Design review of a nanobody against an XRE family regulator

Target, a putative XRE family transcriptional regulator from Pseudomonadota: MGSIVCEAFGRNLRAIRKSKGFSQERLAHDAGIDRSYVGKIERGEVNITLEKIYVFAELLECSPKDLMPDLNQH

Starting nanobody: QVQLQESGGGLVQAGGSLRLSCAASGSTAHIFLMGWYRQAPGKQRELVAHSLGRKLIIYADSVKGRFTISRDNAKNTVYLQMNSLKPEDTAVYYCNAKQFSGSGDLLEYWGQGTQVTVSS

Here is the predicted structure of the unmutated complex.
């Protein structure tokens, strides 16, 4: 079940989404996906593609690097 | 569903220019990538240029400096400005677009293609 990388990514996505004032529903709507799918991503239940990471970064106005788990500490 | 319609192809002499357009219609609200591929006779389809959102633009090495991709997201249209055309640019040019389904599956769409012929 939750890969350590997927869980770390999910926590990063949730933290940045909240800091930007987005609900899960708002992020899902803007990305064209279901809110339940965003929930799965944030819980680390889905191994998402690089293209999805870039889409989220653009919508959240952050760097894709901000979403990626840090190899040195995490 | 999304439908893609290319336009702007034709015959041009080497050194000339063409501008290709590709308009997306249908369920276009969340297309995240639009771009161009080409296929010359007897060869595999190859990437020419694509734009992911507004920030990530990638060109094939063979067209860098000569071709420019741009997007009008309000019209769901992508353009390819092709300058300094060479005979080796002769191909059918295909528009490509990507979006996600609600469950996060990749949905990919292709146009029918537009012929570009560069005479020497």
């Amino acid at each position: 079940m939750g890969s350590i990388v997927c869980e770390a990514f999910g926590r990063n996505l949730r933290a940045i989404r909240k800091s930007k004032g987005f609900s899960q529903e708002r992020l899902a709507h803007d990305a064209g996906i279901d809110r339940s799918y965003v929930g799965k991503i944030e819980r680390g239940e889905v191994n998402i593609t690089l293209e999805k990471i870039y889409v989220f970064a653009e919508l959240l106005e952050c760097s894709p690097k901000d979403l990626m788990p840090d190899l040195n500490q995490h | 569903q999304v439908q893609l319609q290319e336009s702007g192809g034709g015959l041009v002499q080497a050194g000339g220019s063409l501008r290709l357009s590709c308009a997306a219609s249908g369920s276009t609200a969340h297309i995240f990538l639009m771009g161009w591929y080409r296929q010359a006779p007897g060869k595999q389809r190859e990437l020419v240029a694509h734009s992911l959102g507004r920030k990530l633009i990638i060109y094939a090495d063979s067209v860098k400096g000569r071709f420019t991709i741009s997007r009008d997201n309000a019209k769901n249209t992508v353009y390819l400005q092709m300058n300094s055309l060479k005979p080796e640019d002769t191909a059918v040019y295909y528009c490509n677009a990507k979006q996600f389904s609600g469950s996060g599956d990749l949905l990919e769409y292709w146009g029918q293609g537009t012929q570009v012929t560069v005479s020497s």

The site is largely helical, with the target's Tyr54 and Val55 among the charged Glu51, Lys52 and Glu58, and a neighbouring loop at Gly32 to Asp34. All three CDRs engage it. Every structure here is a prediction, and binding outcomes are inferred from those structures without any measurement. Numbering is sequential along each chain, with no antibody scheme. Mutations are always in the binder, and the current lead begins as the starting nanobody.

1. Ala29→Val, His30→Arg and Leu52→Ile give a predicted gain of affinity. Val29 meets the target's Gly32, where alanine had no stable contact. Ile52 keeps leucine's contacts with the target's Glu51 and Tyr54 and adds Val55, while the binder's Phe32 trades Glu51 for Glu58 and Leu59. This extra packing may outweigh the loss of His30's hydrogen bond to the target's His29 backbone. All three mutations are carried forward.

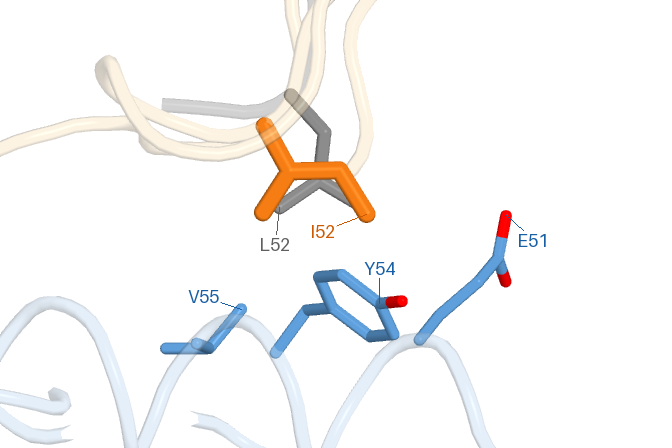
Leu52→Ile beside the target's Glu51, Tyr54 and Val55, with the old side chain gray, the new one orange and target residues blue. These views use one predicted model apiece and draw its polar contacts as dashes; the discussion ignores those that don't recur across predictions.

2. After Gly53→Leu, Arg54→Asn, Leu56→Lys and Ser101→Thr, the binder is predicted to bind far more loosely. Leu53 packs against the target's Glu58 and Leu59, but the pose shifts. Neutral Asn54 loses arginine's salt bridge and backbone hydrogen bond to Glu58, and Lys56 leaves the target's Tyr54. The current lead stays.

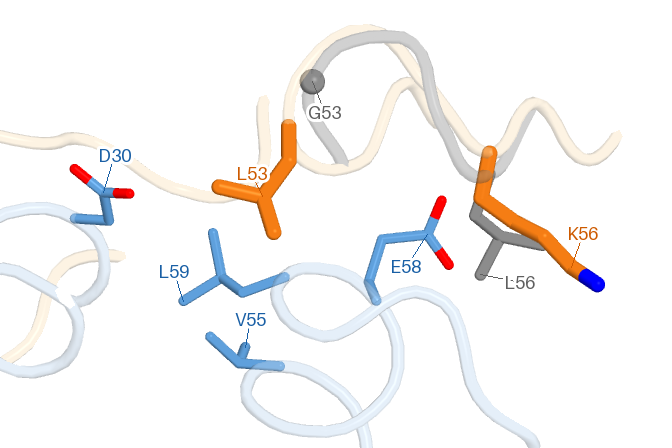
Gly53→Leu and Leu56→Lys, superposed near the target's Val55, Glu58 and Leu59.

3. Modelling Lys55→Phe, Leu56→Ile, Ser103→Asp and Leu106→Thr suggests better binding. Phe55 extends lysine's contacts with the target's Ala57 and Glu58 to Tyr54 and Pro64, a largely nonpolar patch suited to a ring. The binder's Arg30 and Arg54 pack against Glu58, and Arg54 gains a hydrogen bond to the target's Cys62 backbone. Ile56 and Thr106 lose packing and Asp103 stays peripheral, so Phe55 is the likeliest contributor, though it is not isolated. This mutant becomes the current lead.

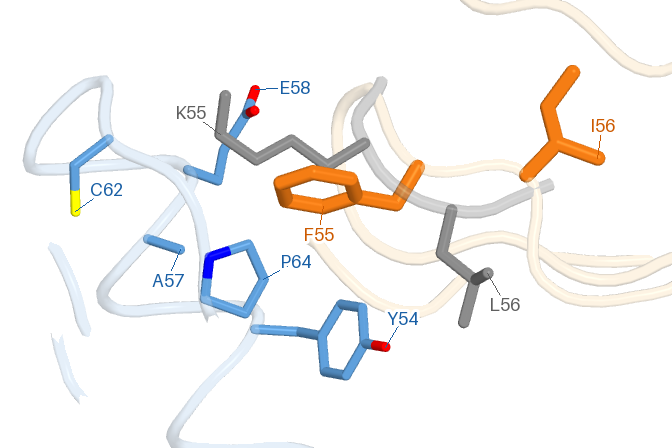
Lys55→Phe and Leu56→Ile by the target's Tyr54, Ala57, Glu58 and Pro64.

4. Gly53→Tyr, Phe55→Met, Phe100→Val and Gly102→Asp are flagged for a large predicted affinity loss. No reliable pose emerges. Two packing rings are removed, including Phe100, which covers the target's Ile33, Glu51, Lys52 and Val55 in the current lead. Valine may be too small to span them.

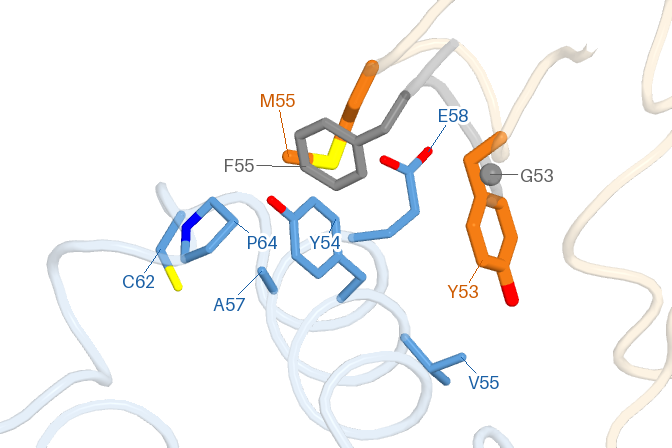
Phe55→Met and Gly53→Tyr near the target's Tyr54, Val55 and Glu58.

5. With Phe32→Gln, Leu33→Ile, Arg54→Pro and Thr106→His, the binder is expected to bind much more weakly than the current lead. Its placement is uncertain. Polar glutamine is plausibly a poor substitute for the ring on the target's Val55 and Leu59, and proline has neither a charge nor a backbone NH to offer Glu58.

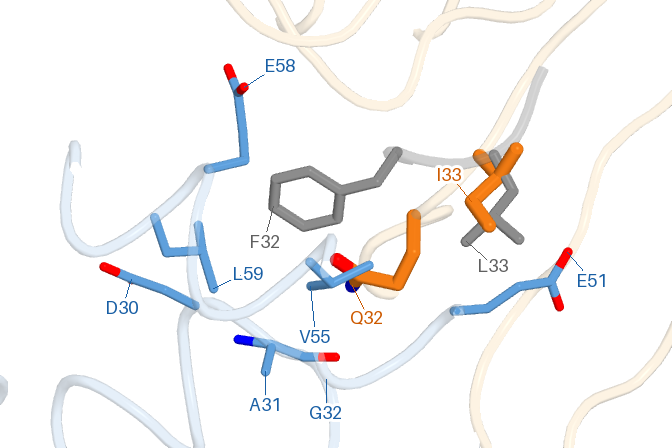
Phe32→Gln and Leu33→Ile near the target's Glu51, Val55 and Leu59.

6. Leu33→Arg, Phe55→Tyr, Phe100→Tyr and Gly102→Ala make the modelled binding far worse. Arginine might seem a match for the target's Glu51, which Leu33 contacts, and each tyrosine adds only a hydroxyl. With no dependable pose, contacts cannot explain the result.

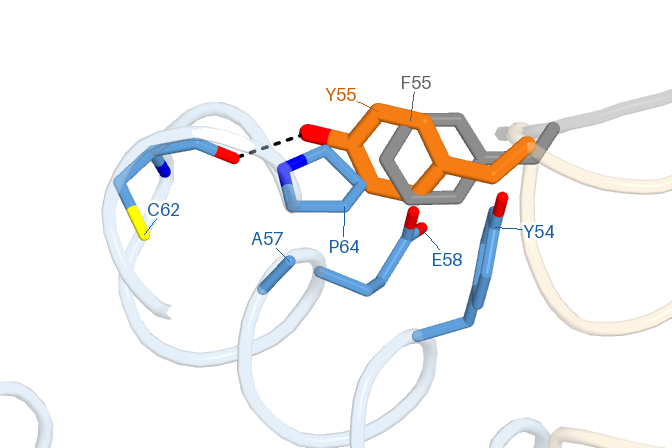
Phe55→Tyr by the target's Tyr54, Ala57 and Pro64.

7. For Arg30→Lys, Phe32→Arg, Arg54→Leu and Lys98→Ser, the prediction is a large loss of affinity. Three salt bridges to the target go: those from Arg30 and Arg54 to Glu58, and that from Lys98 to Glu51. Arg32 makes a new one with Glu58 and still lies on Val55 and Leu59, but apparently cannot compensate.

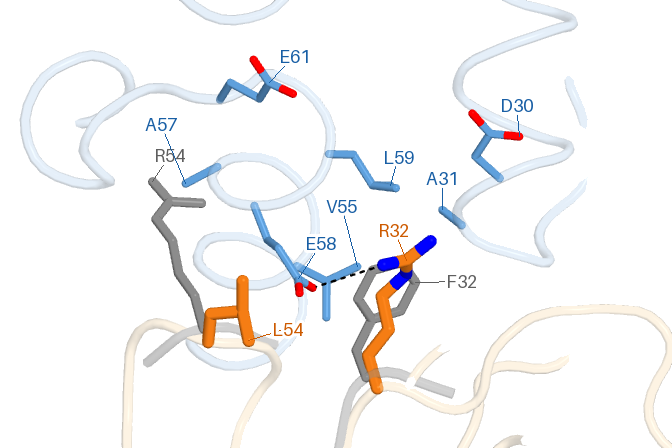
Phe32→Arg and Arg54→Leu around the target's Val55, Glu58 and Leu59.

8. After Val29→Leu, Gly53→Ser and Gly102→Ala, the binder likely binds much more loosely in the model. Leu29 only grazes the target's Gly32, while Ala102 retains the backbone hydrogen bond to its Asp34. Ser53 hydrogen-bonds to the target's Glu58, but Arg54's salt bridge and Arg30's packing there disappear. Even a small side chain at 53 may disturb this arrangement.

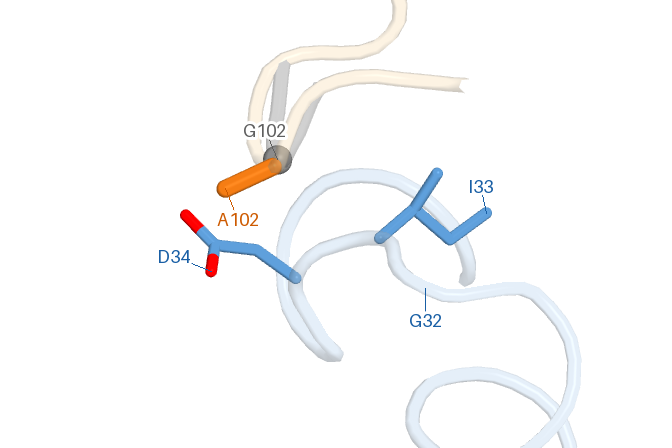
Gly102→Ala beside the target's Gly32, Ile33 and Asp34.

9. Modelling Gly53→Arg, Phe55→Ile, Phe100→Trp and Gly102→Tyr suggests far poorer binding. No convincing complex forms. Both glycines sit close to the target, by Glu58 and Asp34 respectively, so added bulk or lost backbone flexibility could be responsible.

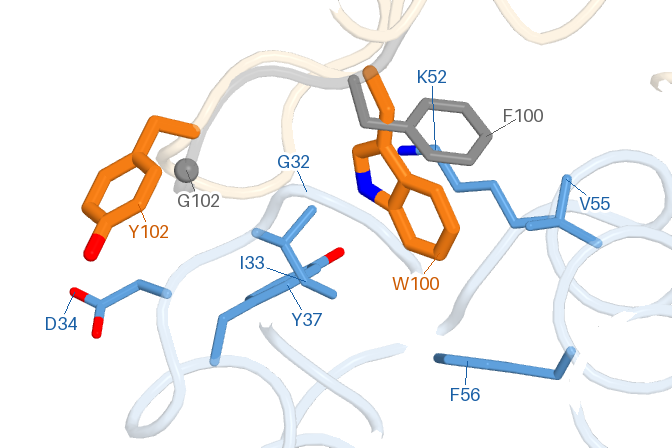
Phe100→Trp and Gly102→Tyr near the target's Ile33, Asp34 and Lys52.

10. Arg30→Lys, Leu33→Gln, Ile52→Arg and Ser101→Lys are flagged for a steep drop in predicted affinity. The pose is unresolved. Leu33 and Ile52 pack against the target's Glu51 in the current lead, and Ile52 also against Tyr54 and Val55. Polar replacements may forfeit that fit despite the nearby acid.

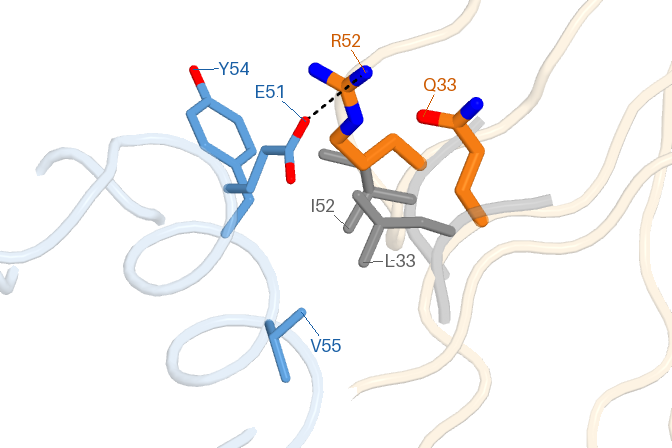
Ile52→Arg and Leu33→Gln by the target's Glu51, Tyr54 and Val55.

11. With Phe32→Lys, Gly53→Tyr and Phe100→Trp, computed binding is much weaker than the current lead's. Lys32 leaves the target's Glu58 and Leu59 for Ala31 and the Asp30 backbone, and Tyr53 takes over the vacated surface. Trp100 keeps phenylalanine's contacts except Glu51. The binder's Arg30 loses its Glu58 salt bridge, a possible cost of the rearrangement.

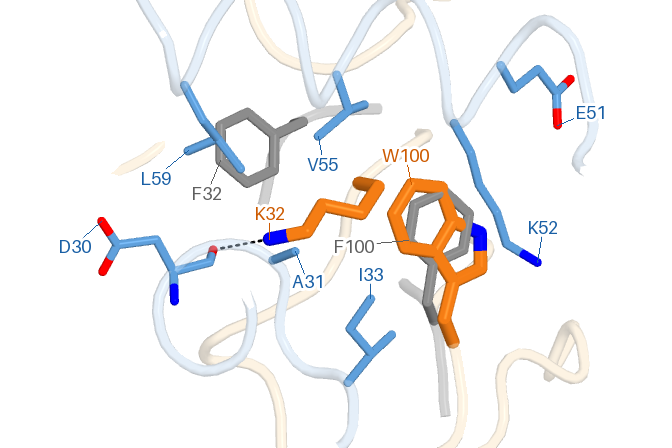
Phe100→Trp and Phe32→Lys near the target's Ala31, Ile33, Lys52 and Val55.

12. Val29→Phe, Phe55→Arg and Asp103→Ser make the predicted binding worse. Phe29 adds contact with the target's His29, and Ser103 remains marginal. Arg55 gains a salt bridge to the target's Glu58 and hydrogen bonds to the Ala57 and Cys62 backbones, but gives up packing on Tyr54 and Pro64. The binder's Arg54 also loses its bond to Cys62. As in mutant 3, the patch appears to prefer a ring to a positive charge.

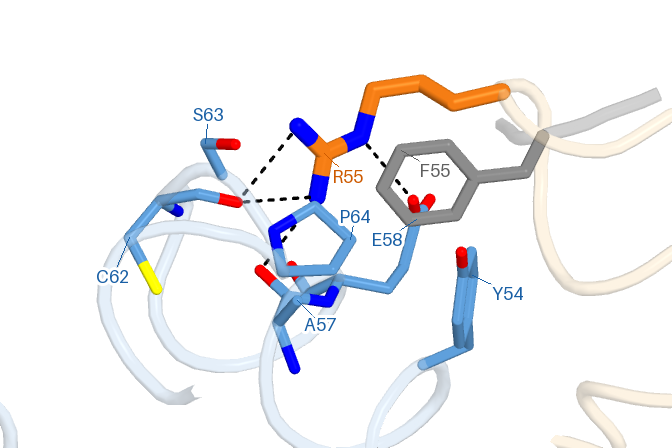
Phe55→Arg among the target's Tyr54, Ala57, Glu58 and Cys62.

13. For Phe32→Tyr, Arg54→Lys, Gly104→Lys and Thr106→Ile, the predicted outcome is a large loss of affinity. Tyr32 and Ile106 keep their predecessors' contacts. Lys54 retains only the backbone hydrogen bond to the target's Glu58, so charge alone does not seem to replace arginine. Lys104 loses glycine's backbone bond to the target's Lys52, and the binder's Asp103 comes near the like-charged target Asp34.

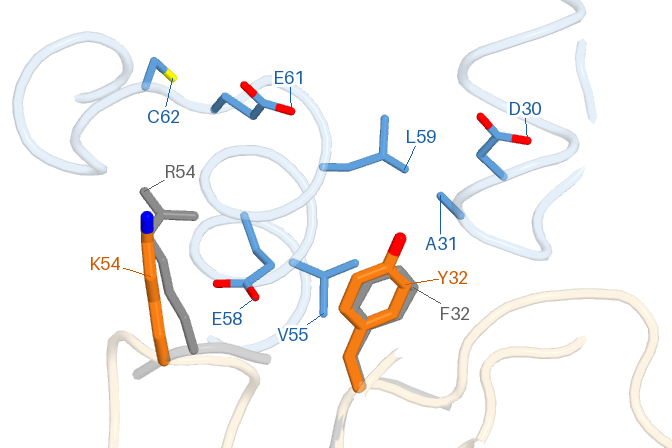
Phe32→Tyr and Arg54→Lys around the target's Val55, Glu58 and Cys62.

14. After Gly53→Lys, Asp103→Met and Gly104→Val, the binder is expected to bind far more loosely. It has no trustworthy pose. Branched Val104 could distort the backbone that bonds to the target's Lys52, and Lys53 could crowd its Glu58.

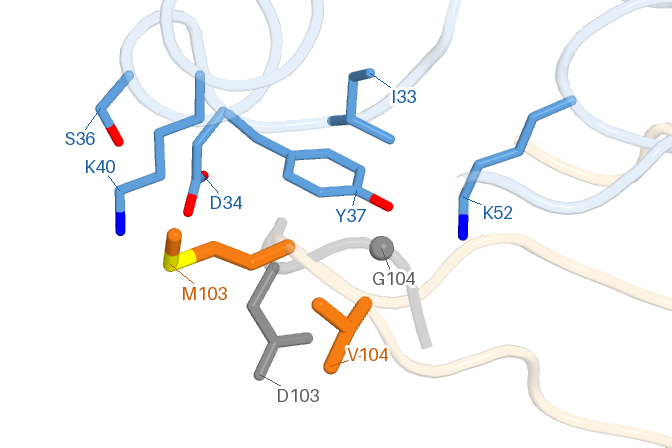
Asp103→Met and Gly104→Val near the target's Asp34, Tyr37 and Lys52.

15. Modelling Leu33→Phe, Phe55→Tyr and Gly102→Asp suggests much poorer binding. Phe33 adds the target's Val55 to its Glu51 contact, but Tyr55 holds only Glu58, losing Tyr54, Ala57 and Pro64. The hydroxyl may fit that patch badly. Asp102 preserves the backbone bond to the target's Asp34, though it places one acid beside another.

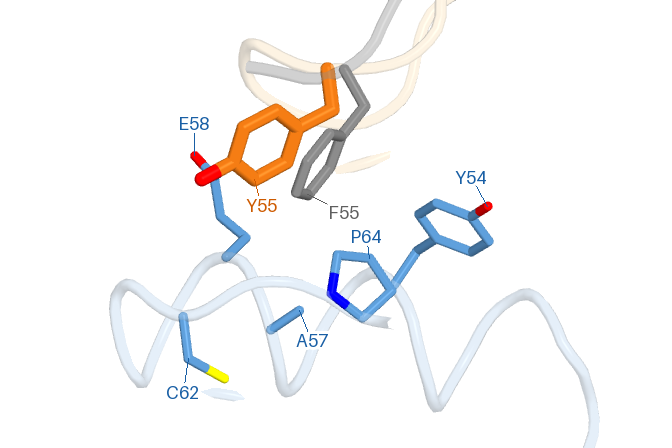
Phe55→Tyr by the target's Tyr54, Ala57, Glu58 and Pro64.

16. Gly53→Lys, Phe100→Arg, Gly102→Leu and Asp103→Phe are flagged for a large predicted affinity loss. The binder cannot be placed with confidence. Arg100 would bring positive charge toward the target's Lys52 in place of a packing ring, and two glycines again gain bulky side chains.

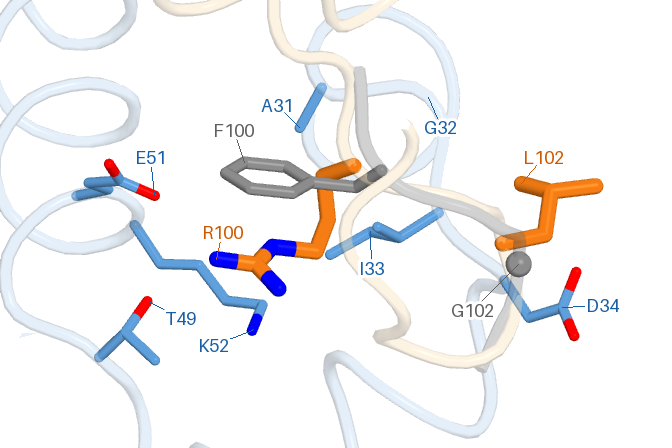
Phe100→Arg and Gly102→Leu, superposed near the target's Ile33, Asp34 and Lys52.

The best design is mutant 3, which has a confidently modelled interface and far better predicted binding than the start. It carries Ala29→Val, His30→Arg, Leu52→Ile, Lys55→Phe, Leu56→Ile, Ser103→Asp and Leu106→Thr.

Final sequence: QVQLQESGGGLVQAGGSLRLSCAASGSTVRIFLMGWYRQAPGKQRELVAHSIGRFIIIYADSVKGRFTISRDNAKNTVYLQMNSLKPEDTAVYYCNAKQFSGDGDTLEYWGQGTQVTVSS

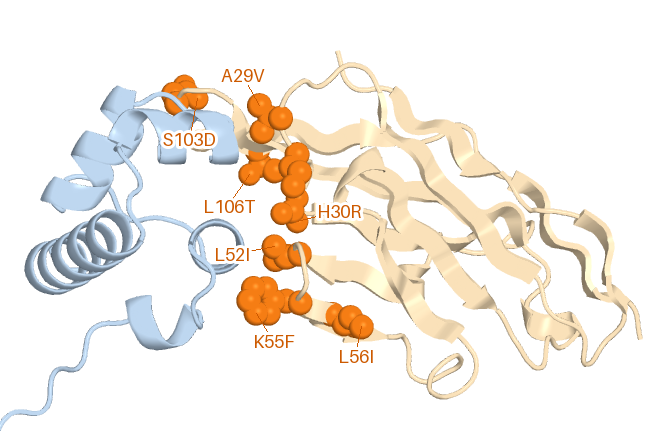
The final complex, with the target pale blue, the binder pale orange and side chains that differ from the start as orange spheres.

The predictions favor nonpolar packing flanked by well-placed positive charges, although every mutant combines mutations and single-position preferences remain inferences. In the binder, they favor phenylalanine at 32 over the target's Val55 and Leu59, at 55 over Tyr54, Ala57 and Pro64, and at 100 over Ile33 and Lys52. The binder's aliphatic Val29, Leu33, Ile52 and Ile57 fill in around these rings. The target's Glu58 is best met by binder arginines at 30 and 54, and its Glu51 by Lys98.

The predictions also favor keeping the binder's Gly53, along with Gly102 and Gly104, whose backbones bond to the target's Asp34 and Lys52. Every mutant replacing one of these glycines fares far worse. They disfavor trading the rings for charged or polar side chains, or giving up an existing salt bridge to make a new contact nearby.